# Substitutions in an antibody Fv directed at a betaproteobacterial toxin

Target, a toxin from Betaproteobacteria: MSRVRLRPQAELDILEIWTYIAEDNFAAADRWVDALNDSFALWATQPALGRPRDEVDAGLRSLAFGRYVVFYETLADGIDVIRVLHGSRDVDQAFNR

Starting Fv: VH: QVQLVQSGAEVKKPGASVKVSCKASGYTFRKDFFNWMRQAPGQGLEWMGWILAKGGLTKYADKFQGRVTFTLDTSISTAYMELSRLRSDDTAVYYCARGRRRLLLVPVYWGQGTLVTVSS VL: DVVMTQSPLSLPVTLGQPASISCRSSQSLEDNDVGSSLHWYLQKPGQSPQLLIYKISKRFSGVPDRFSGSGSGTDFTLKISRVEAEDVGVYYCMQSELIDSTFGQGTKLEIK

Backbone model:
């Protein structure tokens, strides 16, 4: 089975988004996380699917998930999720550039 | 009405551990942040961290990292705080608190407090 | 960590007079996507803390309208328009944040 690894900051990103949605609707927040995890599992089977983002950091790729952008790196056997950011976020700031 | 009922006062010797329970009632015990605070005699409130009922994720204040553990037993709607390697300056009233809808992270409902005395 | 600094630490007030408590944060507090903000609590003698004001200026359910909160950035204020005997206790500001939360040192309000 293809591997999905989450960096600690990505786990915090996901919790932040879950909390935001949960303020209005717990079930919607849980469905969002479940859908995100399903997407991670699918992308891990095709790690090269994402758009290269070498302009942000070497080896970085991104994929859209609704209004969020998932930043990841490839692993030999899957993906390493680096960040999950709202699409309106300043990418340079989020990656300390 | 949400109620948080904490376990009773404890007296411990230095070097021991203590486990304080916090039982929630009147609310579905699922996806809430449970905060833990303490208050030494005559002192202010100190945040110790939280545990999220969903998934059991925890955050500990740096001061307590490595000595404190938060756990949940969702089957009995009870949160626990365990503090190890107790010292006399751990003597305090320990509080649990939880949020509510629209205020998930904010301590809204507080337990009655549990006095833990650490003395030789 | 964000440091929350209250002043004054001791506040003797005559019944019926106004009171004002200041809280300053070491970093700017912004209402972001996860609701990081500032809250005020009252701990009456022998009781657990109770929420008075959340998100800077919103009164919690059952809190009398003589309590008001204001502020932005690093500077926040709790005001009591007319102090009553039941207002005696220690007031705390609190900054809430997903990865960290911090209380001020407290302000003891007493009737002189």
């Amino acid at each position: 089975m293809s591997r999905v690894r989450l960096r600690p900051q990505a786990e915090l990103d996901i919790l932040e988004i879950w909390t935001y949605i949960a303020e209005d609707n717990f079930a919607a927040a849980d469905r969002w996380v479940d859908a995100l995890n399903d997407s991670f599992a699918l992308w891990a089977t095709q790690p090269a699917l994402g758009r290269p983002r070498d302009e942000v950091d070497a080896g970085l790729r991104s994929l859209a998930f609704g209004r969020y952008v998932v930043f990841y790196e490839t692993l030999a056997d899957g993906i390493d999720v680096i960040r999950v950011l709202h699409g309106s976020r300043d990418v340079d700031q989020a990656f300390n550039r | 009405q949400v109620q948080l009922v904490q376990s009773g006062a404890e007296v411990k010797k230095p070097g021991a551990s203590v486990k304080v329970s916090c039982k929630a009632s009147g609310y579905t015990f699922r996806k809430d942040f449970f905060n833990w605070m303490r208050q030494a005699p005559g002192q202010g409130l100190e945040w110790m961290g939280w545990i999220l009922a969903k998934g059991g994720l925890t955050k500990y204040a740096d001061k307590f990292q490595g000595r404190v553990t938060f756990t949940l037993d969702t089957s009995i709607s009870t949160a626990y705080m365990e503090l190890s390697r107790l010292r006399s300056d751990d003597t305090a009233v320990y509080y649990c608190a939880r949020g509510r809808r629209r205020l998930l992270l904010v301590p809204v409902y507080w337990g009655q407090g549990t006095l833990v005395t650490v003395s030789s | 960590d964000v440091v929350m600094t209250q002043s004054p630490l001791s506040l003797p007030v005559t019944l019926g007079q106004p009171a004002s408590i200041s809280c300053r944060s070491s970093q700017s507090l912004e209402d972001n996507d996860v609701g990081s903000s500032l809250h005020w609590y009252l701990q009456k003698p022998g009781q657990s803390p109770q929420l008075l004001i959340y998100k800077i200026s919103k009164r919690f359910s059952g809190v009398p309208d003589r309590f008001s909160g204001s502020g932005s950035g690093t500077d926040f204020t709790l005001k009591i328009s007319r102090v009553e005997a039941e207002d005696v206790g220690v007031y705390y500001c609190m900054q809430s944040e997903l990865i960290d939360s911090t209380f001020g040192q407290g302000t003891k309000l007493e009737i002189k």

The site was a helical surface of the toxin. It combined nonpolar and aromatic residues (Leu12, Leu15, Trp18, Tyr20, Ala22, Phe26 and Val33) with Thr19 and the acidic Glu11, Glu16, Glu23, Asp24, Asp30 and Asp34.

All structures and outcomes described here were computational predictions, and none was tested experimentally. Binder residues are marked HC (heavy chain) or LC (light chain), and numbering is sequential along each chain. Each step was compared with the parent sequence, meaning the best design up to that point. The starting Fv could not be placed reliably on the toxin.

## 1. HC Phe33 to Leu

Replacing HC Phe33 in CDR-H1 with Leu reduced predicted binding. The substitution exchanged an aromatic ring for a smaller aliphatic group, but neither version had a dependable pose, so contacts could not explain the difference. Phe was kept.

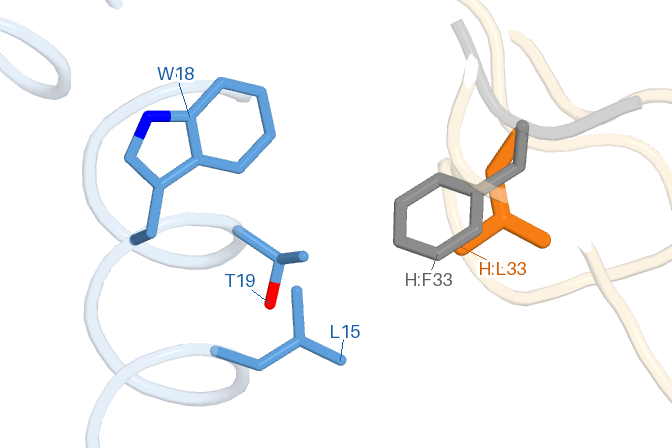
HC Phe33 (gray) to Leu (orange), with target Leu15, Trp18 and Thr19 in blue. Here and below, any dashes link polar atoms that lie close in one sampled model; a bond that most other predictions lack is treated as absent in the text.

## 2. HC Lys54 to Arg

With HC Lys54 in CDR-H2 changed to Arg, the Fv was predicted to bind more tightly, and it became the parent sequence. A defined pose emerged, in which the arginine lay against target Trp18 and formed a salt bridge with target Asp30. Both side chains are positive, so the benefit probably came from the flat guanidinium group, which suits aromatic rings as well as carboxylates.

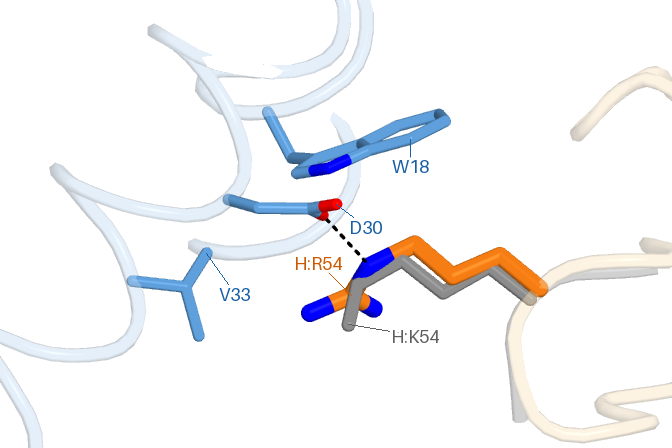
HC Lys54 to Arg, with target Trp18, Asp30 and Val33.

## 3. LC Asp33 to Ile

Changing LC Asp33 in CDR-L1 to Ile left predicted binding essentially unchanged, and the substitution was not adopted. The aspartate had sat near the similarly charged target Glu16, which the isoleucine only grazed. Any repulsion between the acids apparently cost little.

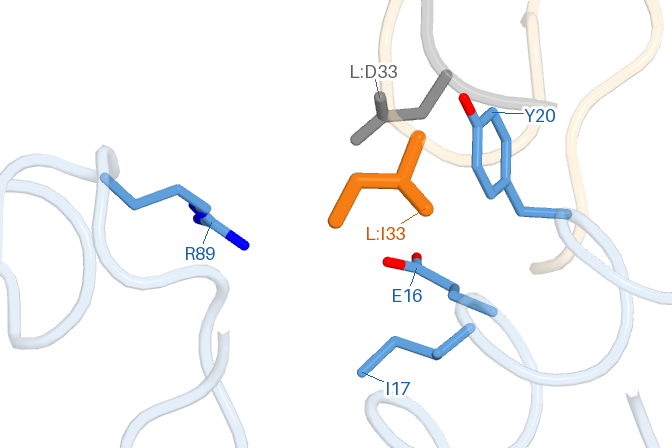
LC Asp33 to Ile, with target Glu16, Ile17, Tyr20 and Arg89.

## 4. LC Asp100 to Pro

The variant carrying LC Asp100 to Pro in CDR-L3 was expected to be a weaker binder and was discarded. Although the aspartate had no consistent contact with the toxin, the pose became uncertain after the change. Proline restricts the backbone and may have distorted the loop.

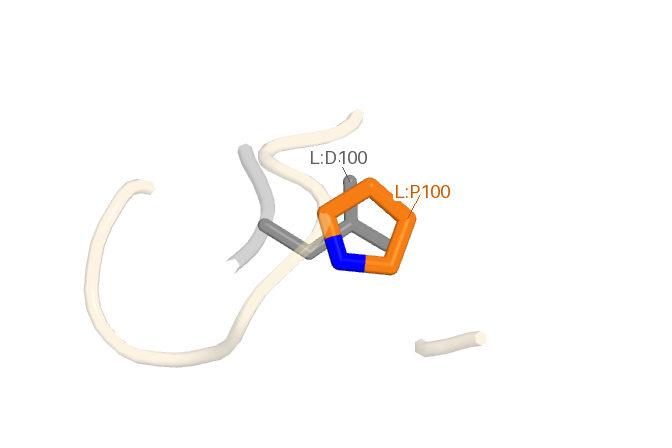
LC Asp100 to Pro, with the variant overlaid on the earlier pose and no target residue near enough to draw.

## 5. HC Lys31 to His and HC Asp32 to Leu

Together, HC Lys31 to His and HC Asp32 to Leu improved predicted binding, and both CDR-H1 substitutions entered the parent sequence. The lysine had touched target Phe26 and paired with Asp30. The histidine retained the Phe26 contact, hydrogen-bonded to Asp30 and also reached target Trp18. HC position 32 only brushed Phe26 in either form.

Elsewhere, HC Arg30 gained a salt bridge to target Asp30, HC Phe33 met target Trp18, and HC Leu57 met target Leu15. A ring beside the target's aromatics may have helped, as may removing negative charge near an acidic surface, but neither substitution was tested alone.

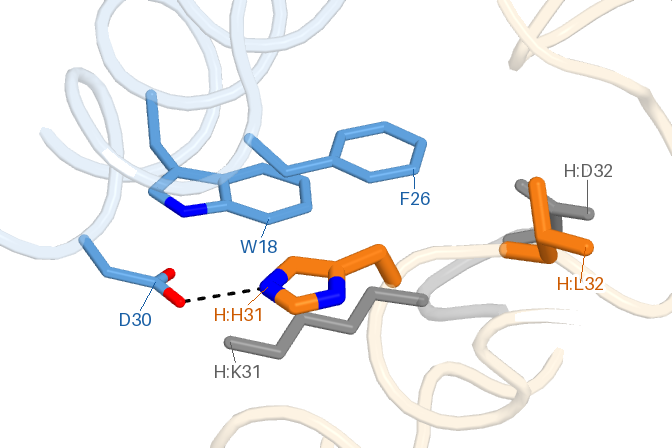
HC Lys31 to His and HC Asp32 to Leu, with target Trp18, Phe26 and Asp30.

## 6. LC Asp33 to Thr

With LC Asp33 changed to Thr, the Fv was predicted to bind about as tightly as before. The threonine hydrogen-bonded to target Glu16, while HC Arg54 lost touch with target Val33. The new bond brought no evident net benefit, and Asp stayed.

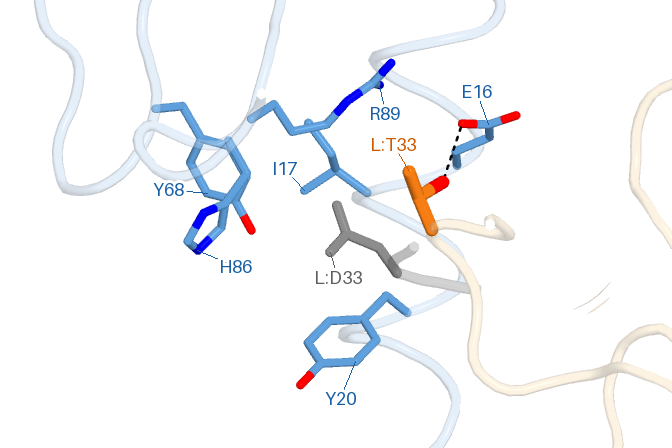
LC Asp33 to Thr, with target residues including Glu16, Ile17 and Tyr20.

## 7. LC Leu98 to Tyr

Substituting Tyr for LC Leu98 in CDR-L3 greatly reduced predicted binding. The leucine had nestled against target Leu12, Leu15 and Glu16, whereas the tyrosine found no stable contact, perhaps because its ring was too bulky. LC Ile99 picked up target Glu16, and HC Arg54 lost target Val33. Leu was retained.

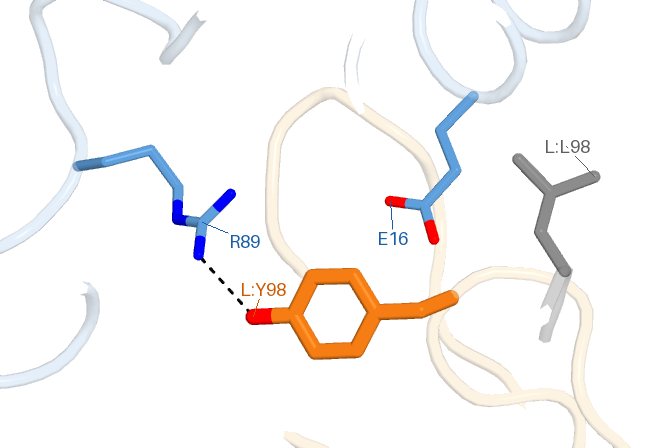
LC Leu98 to Tyr, with the earlier binder overlaid on the new pose beside target Glu16 and Arg89.

## 8. HC Arg101 to Lys

Predicted binding was about the same after HC Arg101 in CDR-H3 became Lys, so the parent sequence stood. A hydrogen bond to the backbone of target Asp24 gave way to contact with target Phe26, and HC Arg102 gained a backbone-to-backbone hydrogen bond with target Glu23. The loop seemed to trade interactions of similar value.

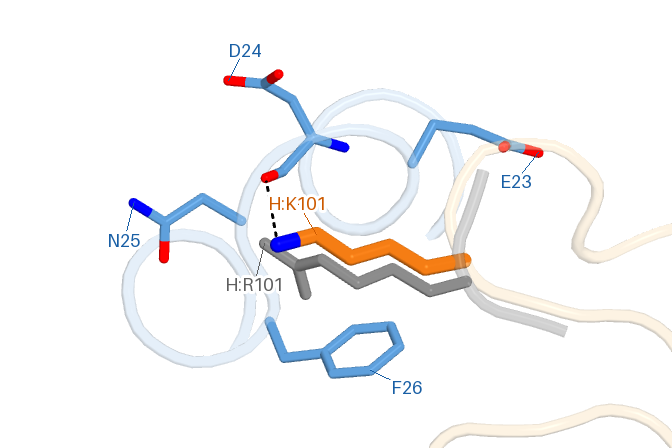
HC Arg101 to Lys, with target Glu23, Asp24, Asn25 and Phe26.

## 9. HC Arg54 to Thr

HC Arg54 to Thr gave a variant expected to be a much weaker binder, and it was rejected. The arginine had rested against target Trp18 and Val33 while pairing with Asp30. With threonine, no reliable pose remained. Since lysine had also fared worse, the position appeared to need arginine's reach and shape along with its charge.

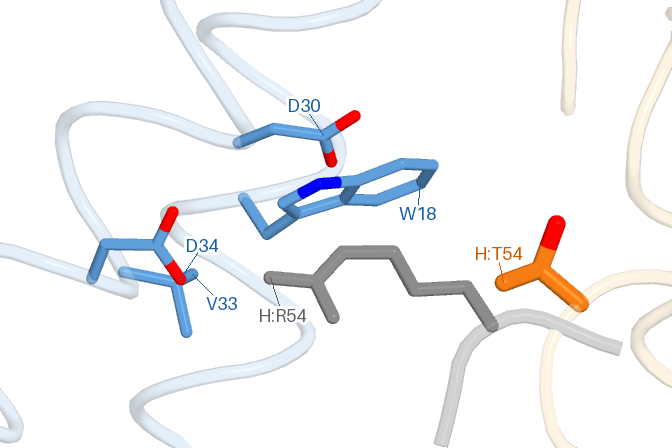
HC Arg54 to Thr, with target Trp18, Asp30, Val33 and Asp34.

## 10. HC Leu104 to Val

Shortening HC Leu104 in CDR-H3 to Val made no appreciable difference to predicted binding and was not carried forward. Valine preserved the backbone hydrogen bond to target Glu23 and the packing against Glu23 and Phe26, but no longer reached Ala22. LC Lys55 gained a salt bridge to target Glu23, while HC Arg54 lost target Val33 and HC Leu105 lost target Thr19. These shifts may have roughly cancelled.

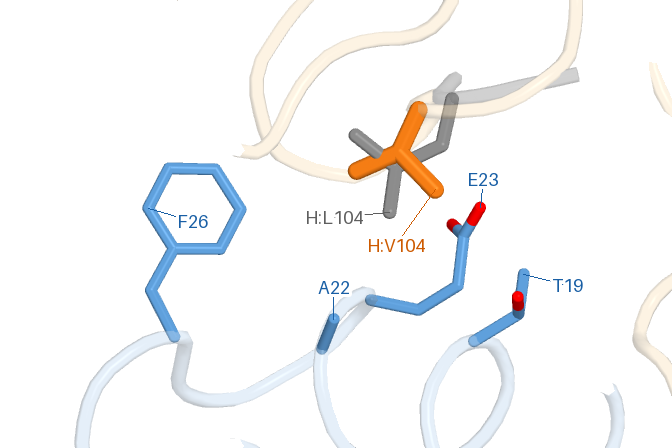
HC Leu104 to Val, with target Thr19, Ala22, Glu23 and Phe26.

## 11. HC His31 to Trp and HC Leu103 to His

The Fv combining HC His31 to Trp with HC Leu103 to His was predicted to bind more weakly and was set aside. Tryptophan maintained the contacts with target Trp18, Phe26 and Asp30, but HC position 103 in CDR-H3 lost its backbone hydrogen bond to target Glu23. Also lost were the HC Arg30 salt bridge to target Asp30 and the contacts of HC Arg54 with target Val33 and LC Leu98 with target Leu12. Either substitution could have disturbed the fit.

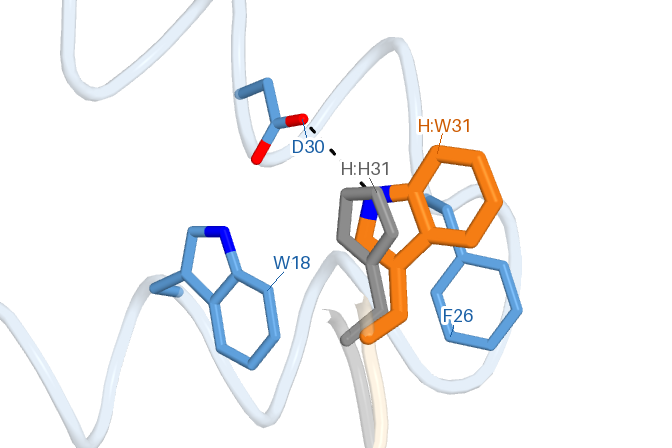
HC His31 to Trp, with target Trp18, Phe26 and Asp30.

## 12. HC Gly55 to Leu

Changing HC Gly55 in CDR-H2 to Leu greatly improved predicted binding and established a new parent sequence. Glycine had made no lasting contact, whereas leucine settled against target Leu15, Trp18 and Val33, probably burying a hydrophobic patch that had been left open.

The neighbors adjusted as well. HC Phe33 shifted from target Trp18 to Leu15 and Thr19, HC Arg54 left target Val33 and added a salt bridge to Asp34, and HC Arg30 lost its bridge to target Asp30.

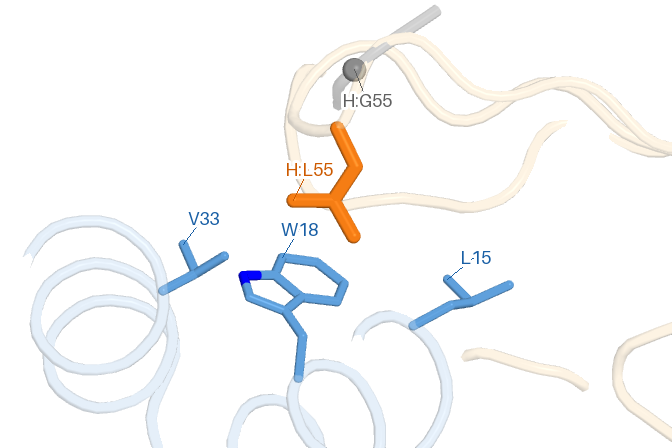
HC Gly55 to Leu, with target Leu15, Trp18 and Val33.

## 13. HC Arg101 to Pro and LC Leu98 to Val

Predicted binding was reduced when HC Arg101 to Pro accompanied LC Leu98 to Val, and neither was kept. Proline touched target Phe26, as arginine had in this parent sequence. Valine still met target Leu15 and Glu16 but fell short of Thr19. The shorter side chain or a stiffer CDR-H3 could have been responsible.

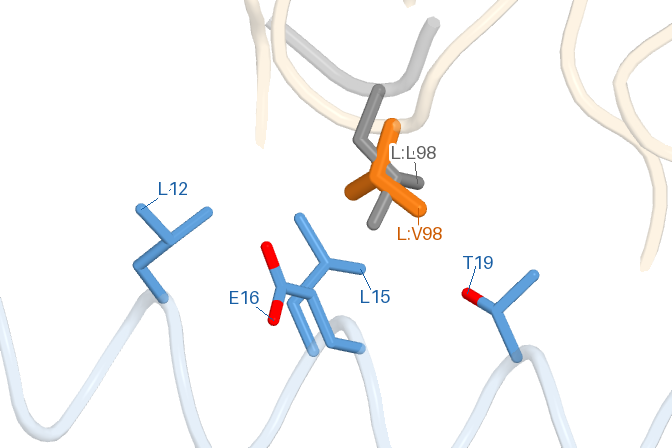
LC Leu98 to Val, with target Leu12, Leu15, Glu16 and Thr19.

## 14. HC His31 to Phe and HC Arg102 to Gly

With HC His31 to Phe and HC Arg102 to Gly, the Fv was predicted to bind far more weakly, and the parent sequence was retained. Phenylalanine still lay against target Trp18, Phe26 and Asp30 but lacked the hydrogen bond to Asp30. Glycine gave up a salt bridge to target Asp24 and made a backbone hydrogen bond to Glu23. HC Arg30 regained target Asp30, and LC Leu98 lost target Thr19. Removing polar partners of the target's aspartates plausibly hurt, though each substitution's share was unresolved.

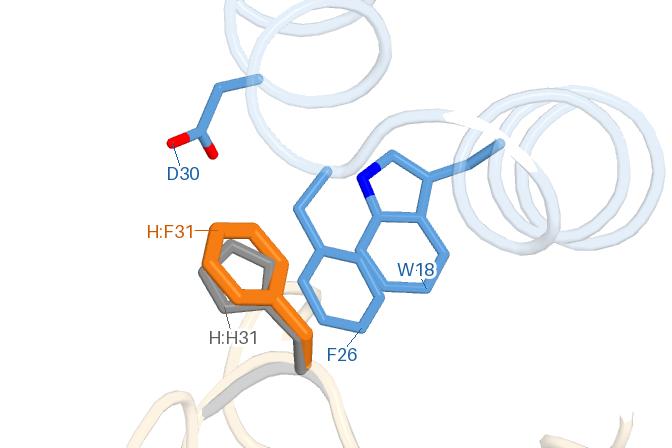
HC His31 to Phe, with target Trp18, Phe26 and Asp30.

## 15. HC Leu55 to Glu

HC Leu55 to Glu sharply reduced predicted binding and was rejected. Leucine had covered target Leu15, Trp18 and Val33, but the glutamate variant could not be positioned with confidence. A carboxylate was probably ill suited to this nonpolar patch, particularly with target Asp30 and Asp34 nearby.

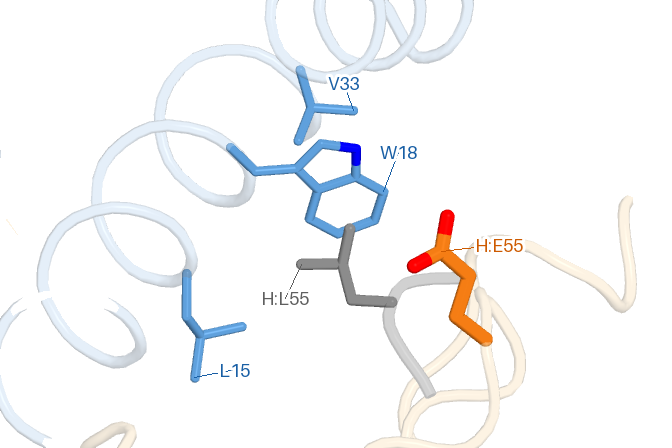
HC Leu55 to Glu, with the variant overlaid on the earlier pose beside target Leu15, Trp18 and Val33.

## 16. LC Asp33 to Met

The LC Asp33 to Met variant was expected to be a comparable binder and did not replace the parent sequence. Aspartate had skimmed target Tyr20, while methionine leaned on target Glu16. As with Ile and Thr, the result suggested that this position contributed little.

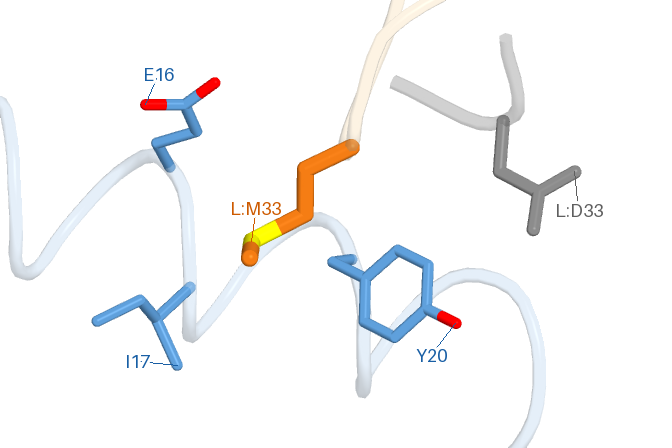
LC Asp33 to Met, with the earlier binder overlaid on the new pose beside target Glu16, Ile17 and Tyr20.

## Final design and preferences of the site

The best design came from step 12: VH: QVQLVQSGAEVKKPGASVKVSCKASGYTFRHLFFNWMRQAPGQGLEWMGWILARLGLTKYADKFQGRVTFTLDTSISTAYMELSRLRSDDTAVYYCARGRRRLLLVPVYWGQGTLVTVSS VL: DVVMTQSPLSLPVTLGQPASISCRSSQSLEDNDVGSSLHWYLQKPGQSPQLLIYKISKRFSGVPDRFSGSGSGTDFTLKISRVEAEDVGVYYCMQSELIDSTFGQGTKLEIK

It carried HC Lys31 to His, HC Asp32 to Leu, HC Lys54 to Arg and HC Gly55 to Leu. Its interface was modelled with confidence, and it was expected to be a much stronger binder than the starting Fv.

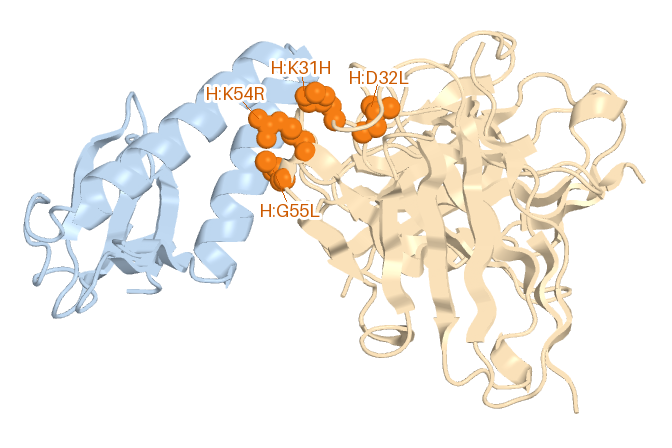
The final complex, with the target in pale blue, the binder in pale orange and side chains that differ from the start as orange spheres.

The predictions favored hydrophobic cover over target Leu15, Trp18 and Val33, bordered by partners for the target's acids. The clearest preferences were for nonpolar Leu at HC 55 and for Arg at HC 54, which met target Trp18, Asp30 and Asp34. Leu at LC 98 and Phe at HC 33, both against target Leu15 and Thr19, were also preferred. Evidence from paired substitutions, and therefore less certain, supported a hydrogen-bonding ring at HC 31, a positive residue at HC 102 facing target Asp24, and intact CDR-H3 backbone bonds to target Glu23.

LC 33 tolerated varied side chains, and HC 101 and HC 104 accepted conservative changes, all without predicted gain. The predictions disfavored an acid or glycine at HC 55, Lys or Thr at HC 54, a bulky aromatic at LC 98 and proline at LC 100.